# A nanobody against a Thermofilaceae thioredoxin domain

The target is a thioredoxin domain-containing protein from Thermofilaceae: MGVRCVPTVILFKAAHRYIFWCLEVGLLDVSVEQAENYLRSMRVVVLDFYAEWCIPCKAVEEVLDQVSKAFRSSTDVAFLRIDVDRDKRAVERFEVYGLPTVIVFQKGLEVRRFTGVPRNFAIELARLIKSLS

The starting nanobody, numbered sequentially rather than by an antibody scheme: QVQLQESGGGLVQAGGSLRLSCAASGITFSGGSLAWYRQTPGKQRERIAIIIPSGIAVYVDSVKGRFTISRDDAKNTMYLQMNSLIPEDTAVYYCNLILWGYDGPEHFWGRGTQVTVSS

Backbone model:
């Protein structure tokens, strides 16, 4: 876990402005509203849905933690998780009717959904993220 | 041997109520998501309500406010309370259990129970 900051260029009336924009590295706990903000601003979002009653979710989260480290230098990839019990809007908004579920978005659009604990999940996920970046 | 069995269907006048039940043997509902589907002749089966293990429920618009899905995992049973019934609710209603395995979700289905709403 860590925080990474990068300059972001904003063009304002033909002038260039730099602002520093910081992201937490690793799997970040968010609400549905916070996830929507990332979906609008990030090229790739990996969104994990979990609950404390979901025993296999821990295995998925270990994989996500591992994969997120491989992308720690990327400024346009976010790894997020939502506790479906803490934010009850998640089930309907993302149509998450079973856990574990991991959804990958590109520019705010769902491109892949992983359900259960797939074999080779880490490799498949990393390959997918690279292909979308 | 897994069996899901619906009960509580029947004939009811418009504006009336019914309570459907689904009981399971050979498998536990605990940890799984539970849904009610319905099907009219010539149409695809549609999911009208789903409830996850924590009790969060989602409904299609046509039944929101009239139907309530619930679960009692200790009794291995789920329910559908159906109020303010209309003739368009006439269908065969199916119980569905969704469990996650290594290779993704596994679905288990009941045999269905007929609900007929007369005008």

All structures and binding outcomes here are computed predictions, not experimental measurements.

## CDR2 and the patch around target Tyr97

The first variant is p.Ile52Thr, in CDR2, where the isoleucine only grazes target Trp53, Val84, Val91 and Tyr97. The predicted effect on binding is detrimental, and the starting sequence remains the working design. No reliable pose emerges, but a smaller, polar side chain probably suits this hydrophobic patch less well.

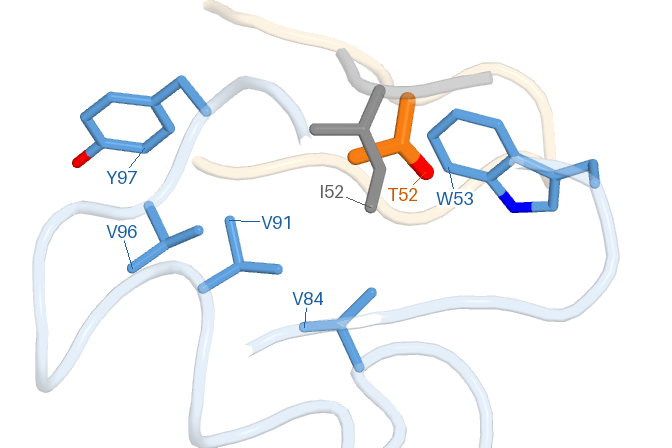
p.Ile52Thr near target Trp53, Val84, Val91 and Tyr97, with the old side chain gray, the new one orange and target residues blue. Each close-up shows one of several predicted models, with close polar atoms joined by dashes; the description keeps to bonds found in a majority of the models.

Next door, p.Pro53Trp replaces a binder proline that rests against the target's own Trp53. Predicted binding is enhanced, and this becomes the working design. The new indole keeps that contact, reaches target Val84, Tyr97, Gly98 and Leu99, and hydrogen-bonds to Asp85, which binder Ser54 releases. Tryptophan likely works by covering nonpolar surface while also offering a hydrogen-bond donor.

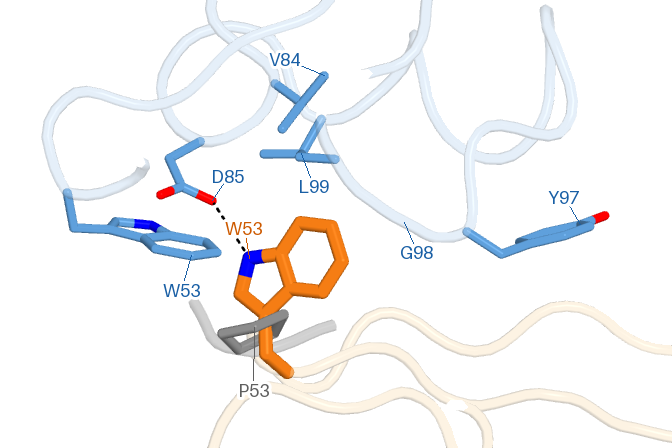
p.Pro53Trp with target Trp53, Val84, Asp85 and Tyr97 to Leu99.

## CDR1 and the flanking loops

The next variant combines p.Ser33Tyr and p.Ser54Val. Binder Ser33, in CDR1, hydrogen-bonds to the backbone of target Tyr97, while Ser54 now only brushes target Asp85. The takeaway is that predicted binding deteriorates sharply. The complex cannot be placed with confidence, and the two substitutions cannot be judged separately.

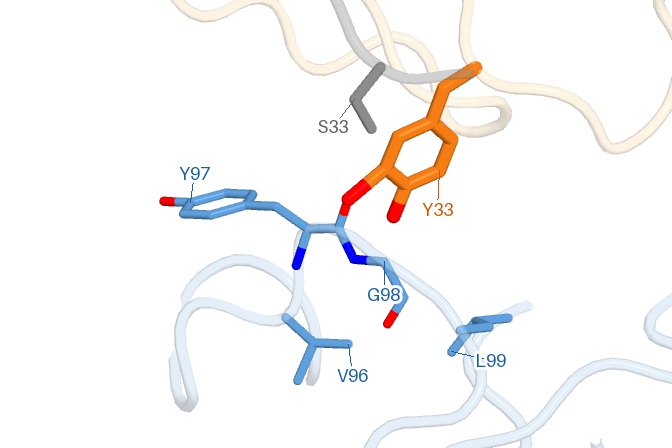
p.Ser33Tyr beside target Val96 to Leu99.

With p.Ser33Asp, only the serine that bonds to the target's Tyr97 backbone changes. This binder is predicted to stick far less well than the working design, and has no dependable pose. Aspartate is fairly small, but it adds a charge and cannot normally donate a hydrogen bond, so the site may need the hydroxyl itself.

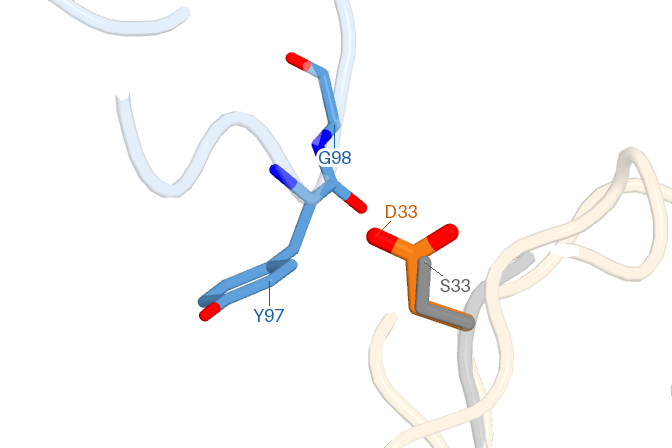
p.Ser33Asp, laid onto the earlier design's pose, beside target Tyr97 and Gly98.

Now p.Ser33Tyr is paired with p.Gly104Ala, changing that same serine and a CDR3 glycine that skims target Thr115 and Gly116. The pair appears highly detrimental to predicted binding, again without a trustworthy pose. Tyrosine is common to both double variants and may be too long for the serine's place, though it is never tested alone.

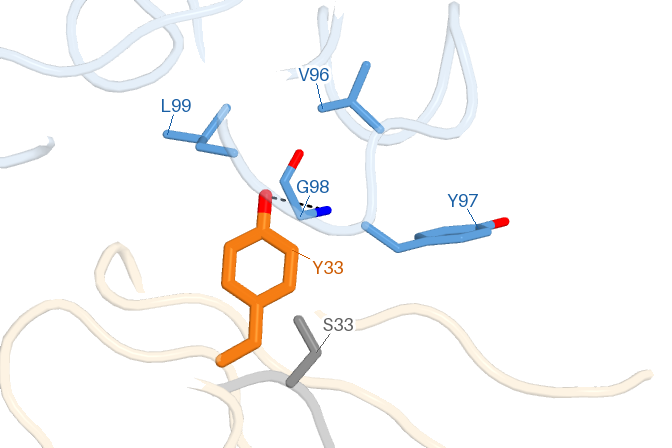
p.Ser33Tyr near target Val96, Tyr97, Gly98 and Leu99.

In CDR3, p.Pro105Tyr replaces a proline in marginal contact with target Thr115. The computed effect is unfavorable. The tyrosine does pack against Thr115, so the contacts do not explain the decline.

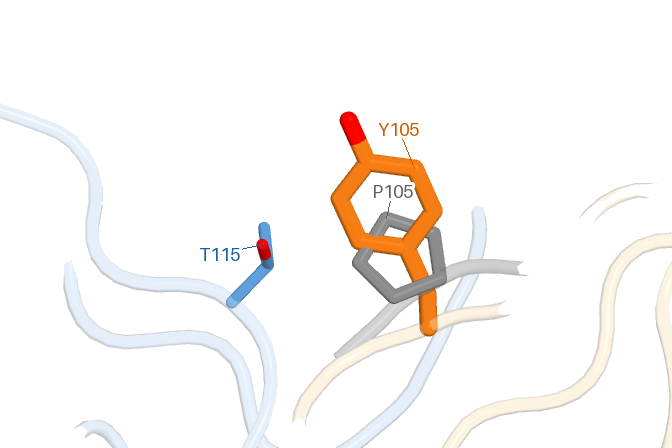
p.Pro105Tyr beside target Thr115.

Back in CDR1, p.Ser33Pro changes the binder's link to the backbone of target Tyr97. What follows is a severe predicted impairment, with no convincing pose. Proline has neither a hydroxyl nor a backbone NH, so loss of the hydrogen bond is a plausible cause.

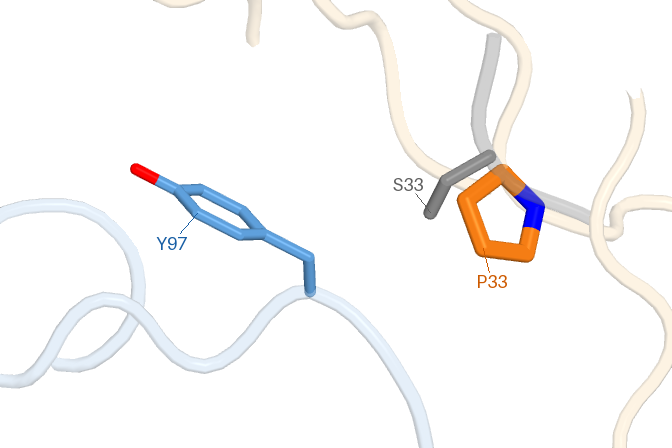
p.Ser33Pro beside target Tyr97.

In CDR2, p.Ile56Lys replaces an isoleucine lying against target Lys88 and Val91. Here, predicted binding deteriorates greatly, and the pose is uncertain. The lysine would put a positive charge near Lys88 and give up a branched hydrophobic contact, either of which could be costly.

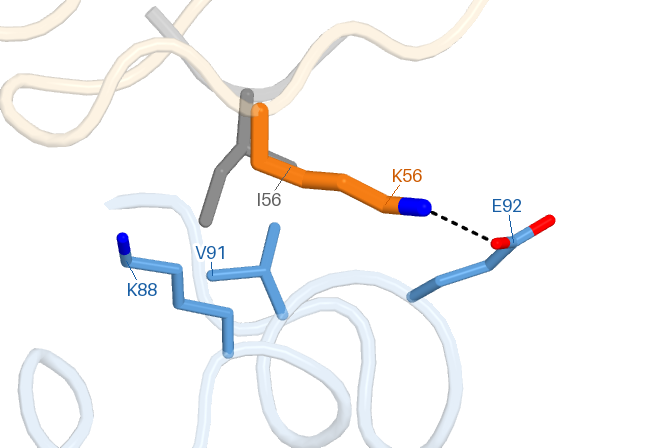
p.Ile56Lys with target Lys88, Val91 and Glu92.

## CDR3 and the rim of the interface

The variant p.Gly104Pro changes the binder glycine that lightly touches target Thr115 and Gly116. It is expected to hold the target less well than the working design. The proline makes no lasting contact, and binder Tyr102 loses both its packing and its backbone hydrogen bond with target Val117. A stiffer loop may no longer present residue 102 properly.

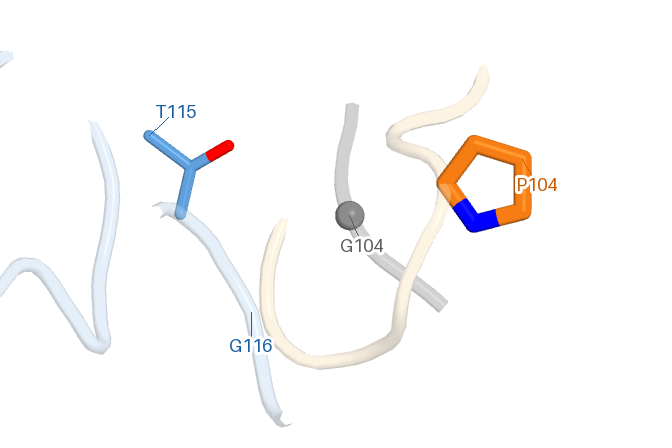
p.Gly104Pro near target Thr115 and Gly116.

In CDR1, p.Gly31Gln adds a side chain where the binder has no persistent target contact. It appears beneficial in the prediction and joins the working design. Gln31 lies against target Trp53, while binder Trp100 gains a hydrogen bond to the Tyr97 backbone and packing on Thr115. The benefit may come from both the direct contact and a better-seated CDR3.

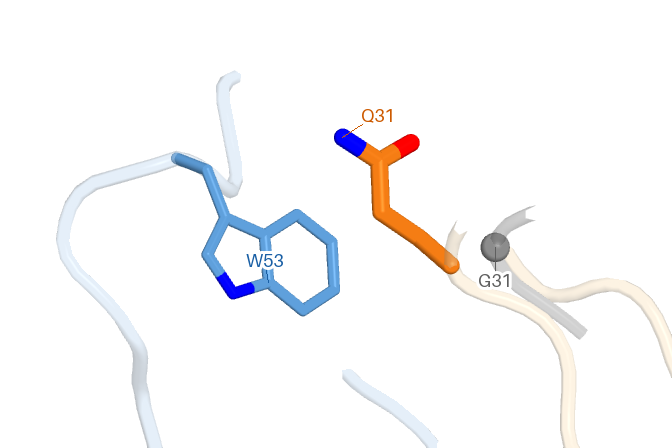
p.Gly31Gln beside target Trp53.

## The aromatic residues around the target's Tyr97 loop

Next come p.Trp53Leu and p.Trp100Tyr together. Binder Trp53 spans the patch from target Trp53 to Leu99 and bonds to Asp85, while Trp100 bonds to the Tyr97 backbone and packs against Tyr97, Gly98 and Thr115. The predicted effect is strongly detrimental, and no pose is credible. Both side chains shrink and lose the indole NH, but their shares of the loss are unknown.

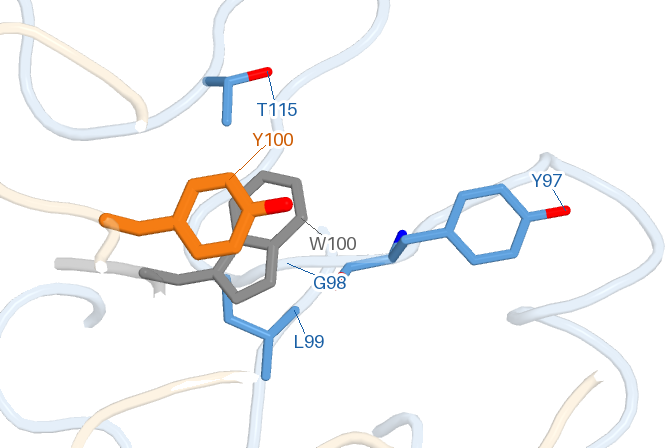
p.Trp100Tyr with target Tyr97, Gly98, Leu99 and Thr115.

The substitution p.Ser33Pro returns, now alongside Gln31, again replacing the serine bonded to target Tyr97. The result is a large impairment of computed binding. Proline packs on Tyr97, but the serine's hydrogen bond is gone. Binder Trp100 loses its own bond to that backbone while picking up Leu99, and binder Trp53 loses Tyr97 and Gly98. The serine seems to help position both tryptophans.

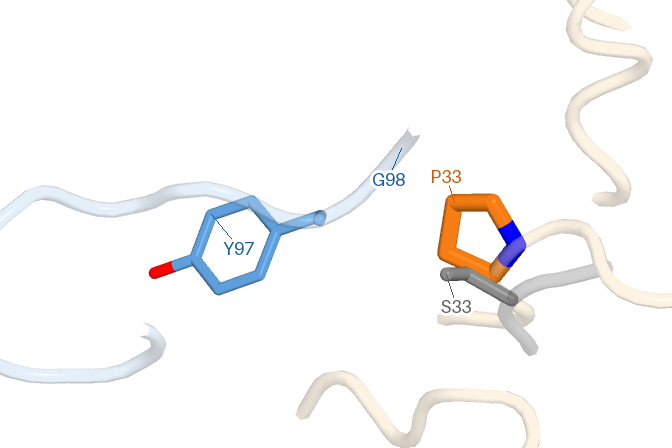
p.Ser33Pro with target Tyr97 and Gly98.

The following variant joins p.Val58Ile and p.Tyr102Leu. Binder Val58 leans on target Glu92, and Tyr102 packs against target Pro56 and Val117, with a main-chain hydrogen bond to the latter. Predicted binding falls steeply. Ile58 adds contact with Tyr97 and Trp100 with Leu99, while Leu102 keeps the packing partners but lacks the hydrogen bond. That missing bond may matter, although neither substitution is isolated.

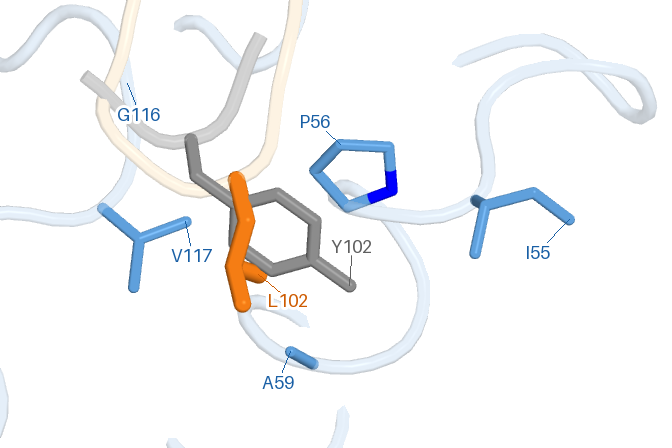
p.Tyr102Leu among target Ile55, Pro56, Ala59, Gly116 and Val117.

Another variant combines p.Trp53Pro, at the binder tryptophan bonded to target Asp85, with p.Tyr102Trp, at the tyrosine on target Pro56 and Val117. It is predicted to stick much less well than the working design. Trp102 keeps the tyrosine's contacts and adds Ala59, but Pro53 touches only target Trp53. Binder Ser54 regains Asp85, Gln31 loses its contact, and Trp100 loses its Tyr97 bond. Reversing the earlier gain at position 53 is the likelier cause.

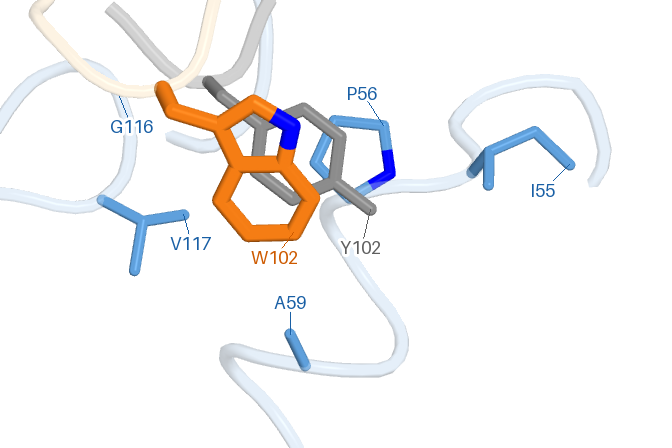
p.Tyr102Trp with target Ile55, Pro56, Ala59, Gly116 and Val117.

Now p.Tyr102Trp is combined with p.Pro105Ser, changing the binder tyrosine on target Pro56 and Val117 and the proline that grazes Thr115. The pair appears beneficial to modelled binding, and both enter the working design. Trp102 retains its predecessor's packing and backbone bond and extends to target Ala59, while Ser105 has no stable contact. The larger ring offers a plausible explanation, but the serine could contribute through loop shape.

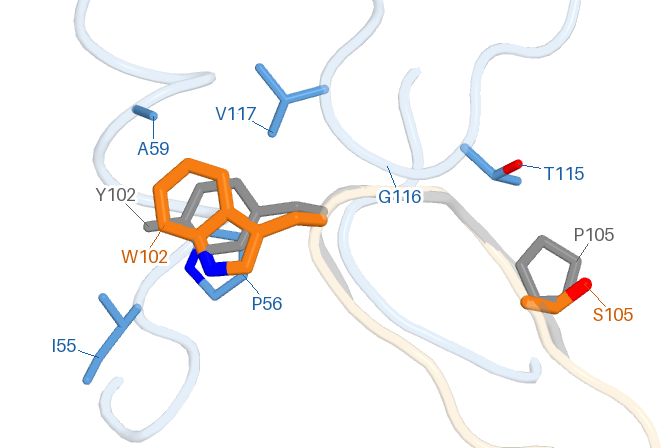
p.Tyr102Trp and p.Pro105Ser near target Pro56, Ala59, Thr115 and Val117.

The substitutions p.Ser33Pro and p.Trp100Tyr change both binder residues that hydrogen-bond to the target's Tyr97 backbone. The predicted effect is severely detrimental. Pro33 packs on Tyr97 and Tyr100 on Gly98, Leu99 and Thr115, but neither makes that bond. Binder Trp53 also loses its packing on Tyr97, and Lys64 its salt bridge to Glu92.

CDR3 seems to shift: binder Gly101 takes over the Val117 backbone bond from Trp102, Asp103 pairs with target Arg119, and Ser105 bonds to Thr115. These gains evidently do not compensate, and since Pro33 is damaging alone, the cost of Tyr100 remains unclear.

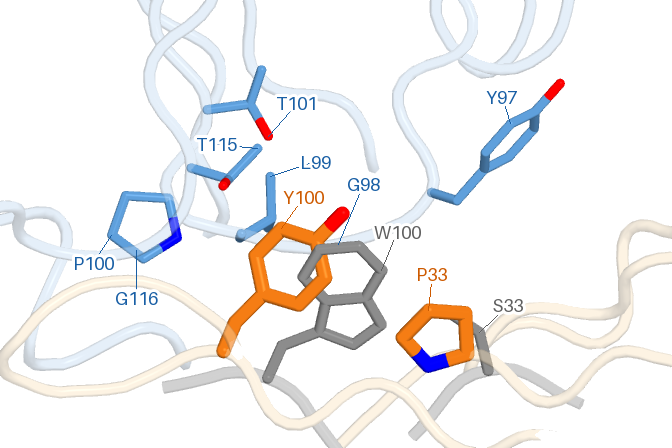
p.Trp100Tyr and p.Ser33Pro along target Tyr97 to Thr101, with Thr115 and Gly116.

## What the target asks of a binder

The best design carries p.Gly31Gln, p.Pro53Trp, p.Tyr102Trp and p.Pro105Ser. It is predicted to bind far better than the starting nanobody, with a confidently modelled interface.

Its sequence is: QVQLQESGGGLVQAGGSLRLSCAASGITFSQGSLAWYRQTPGKQRERIAIIIWSGIAVYVDSVKGRFTISRDDAKNTMYLQMNSLIPEDTAVYYCNLILWGWDGSEHFWGRGTQVTVSS

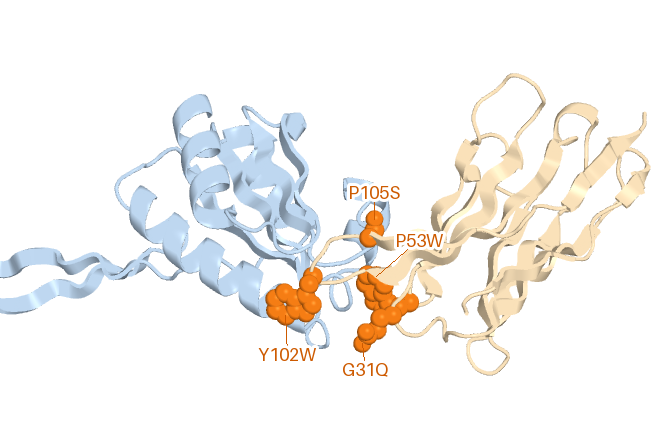
The final complex, with the target pale blue, the binder pale orange and side chains that differ from the start as orange spheres.

The predictions favor a binder built around target Tyr97, with Ser33 and Trp100 hydrogen-bonding to its backbone and Arg47, Ile50, Ile52 and Val58 packing against it. They favor tryptophan at binder position 53, covering the neighboring patch and bonding to target Asp85, and glutamine at 31, against target Trp53. Toward the edges, they support a hydrophobic Ile56 against target Lys88 and Val91, and a large aromatic at 102 that covers Pro56 and preserves the backbone bond to Val117. The best design also pairs binder Lys64 with target Glu92, a link never tested directly.

They argue most consistently against replacing binder Ser33. They also disfavor threonine at 52, lysine at 56, proline at 104, tyrosine at 105 and a smaller residue at 53. Added contacts at the rim do not appear to make up for lost hydrogen bonds to the target's backbone.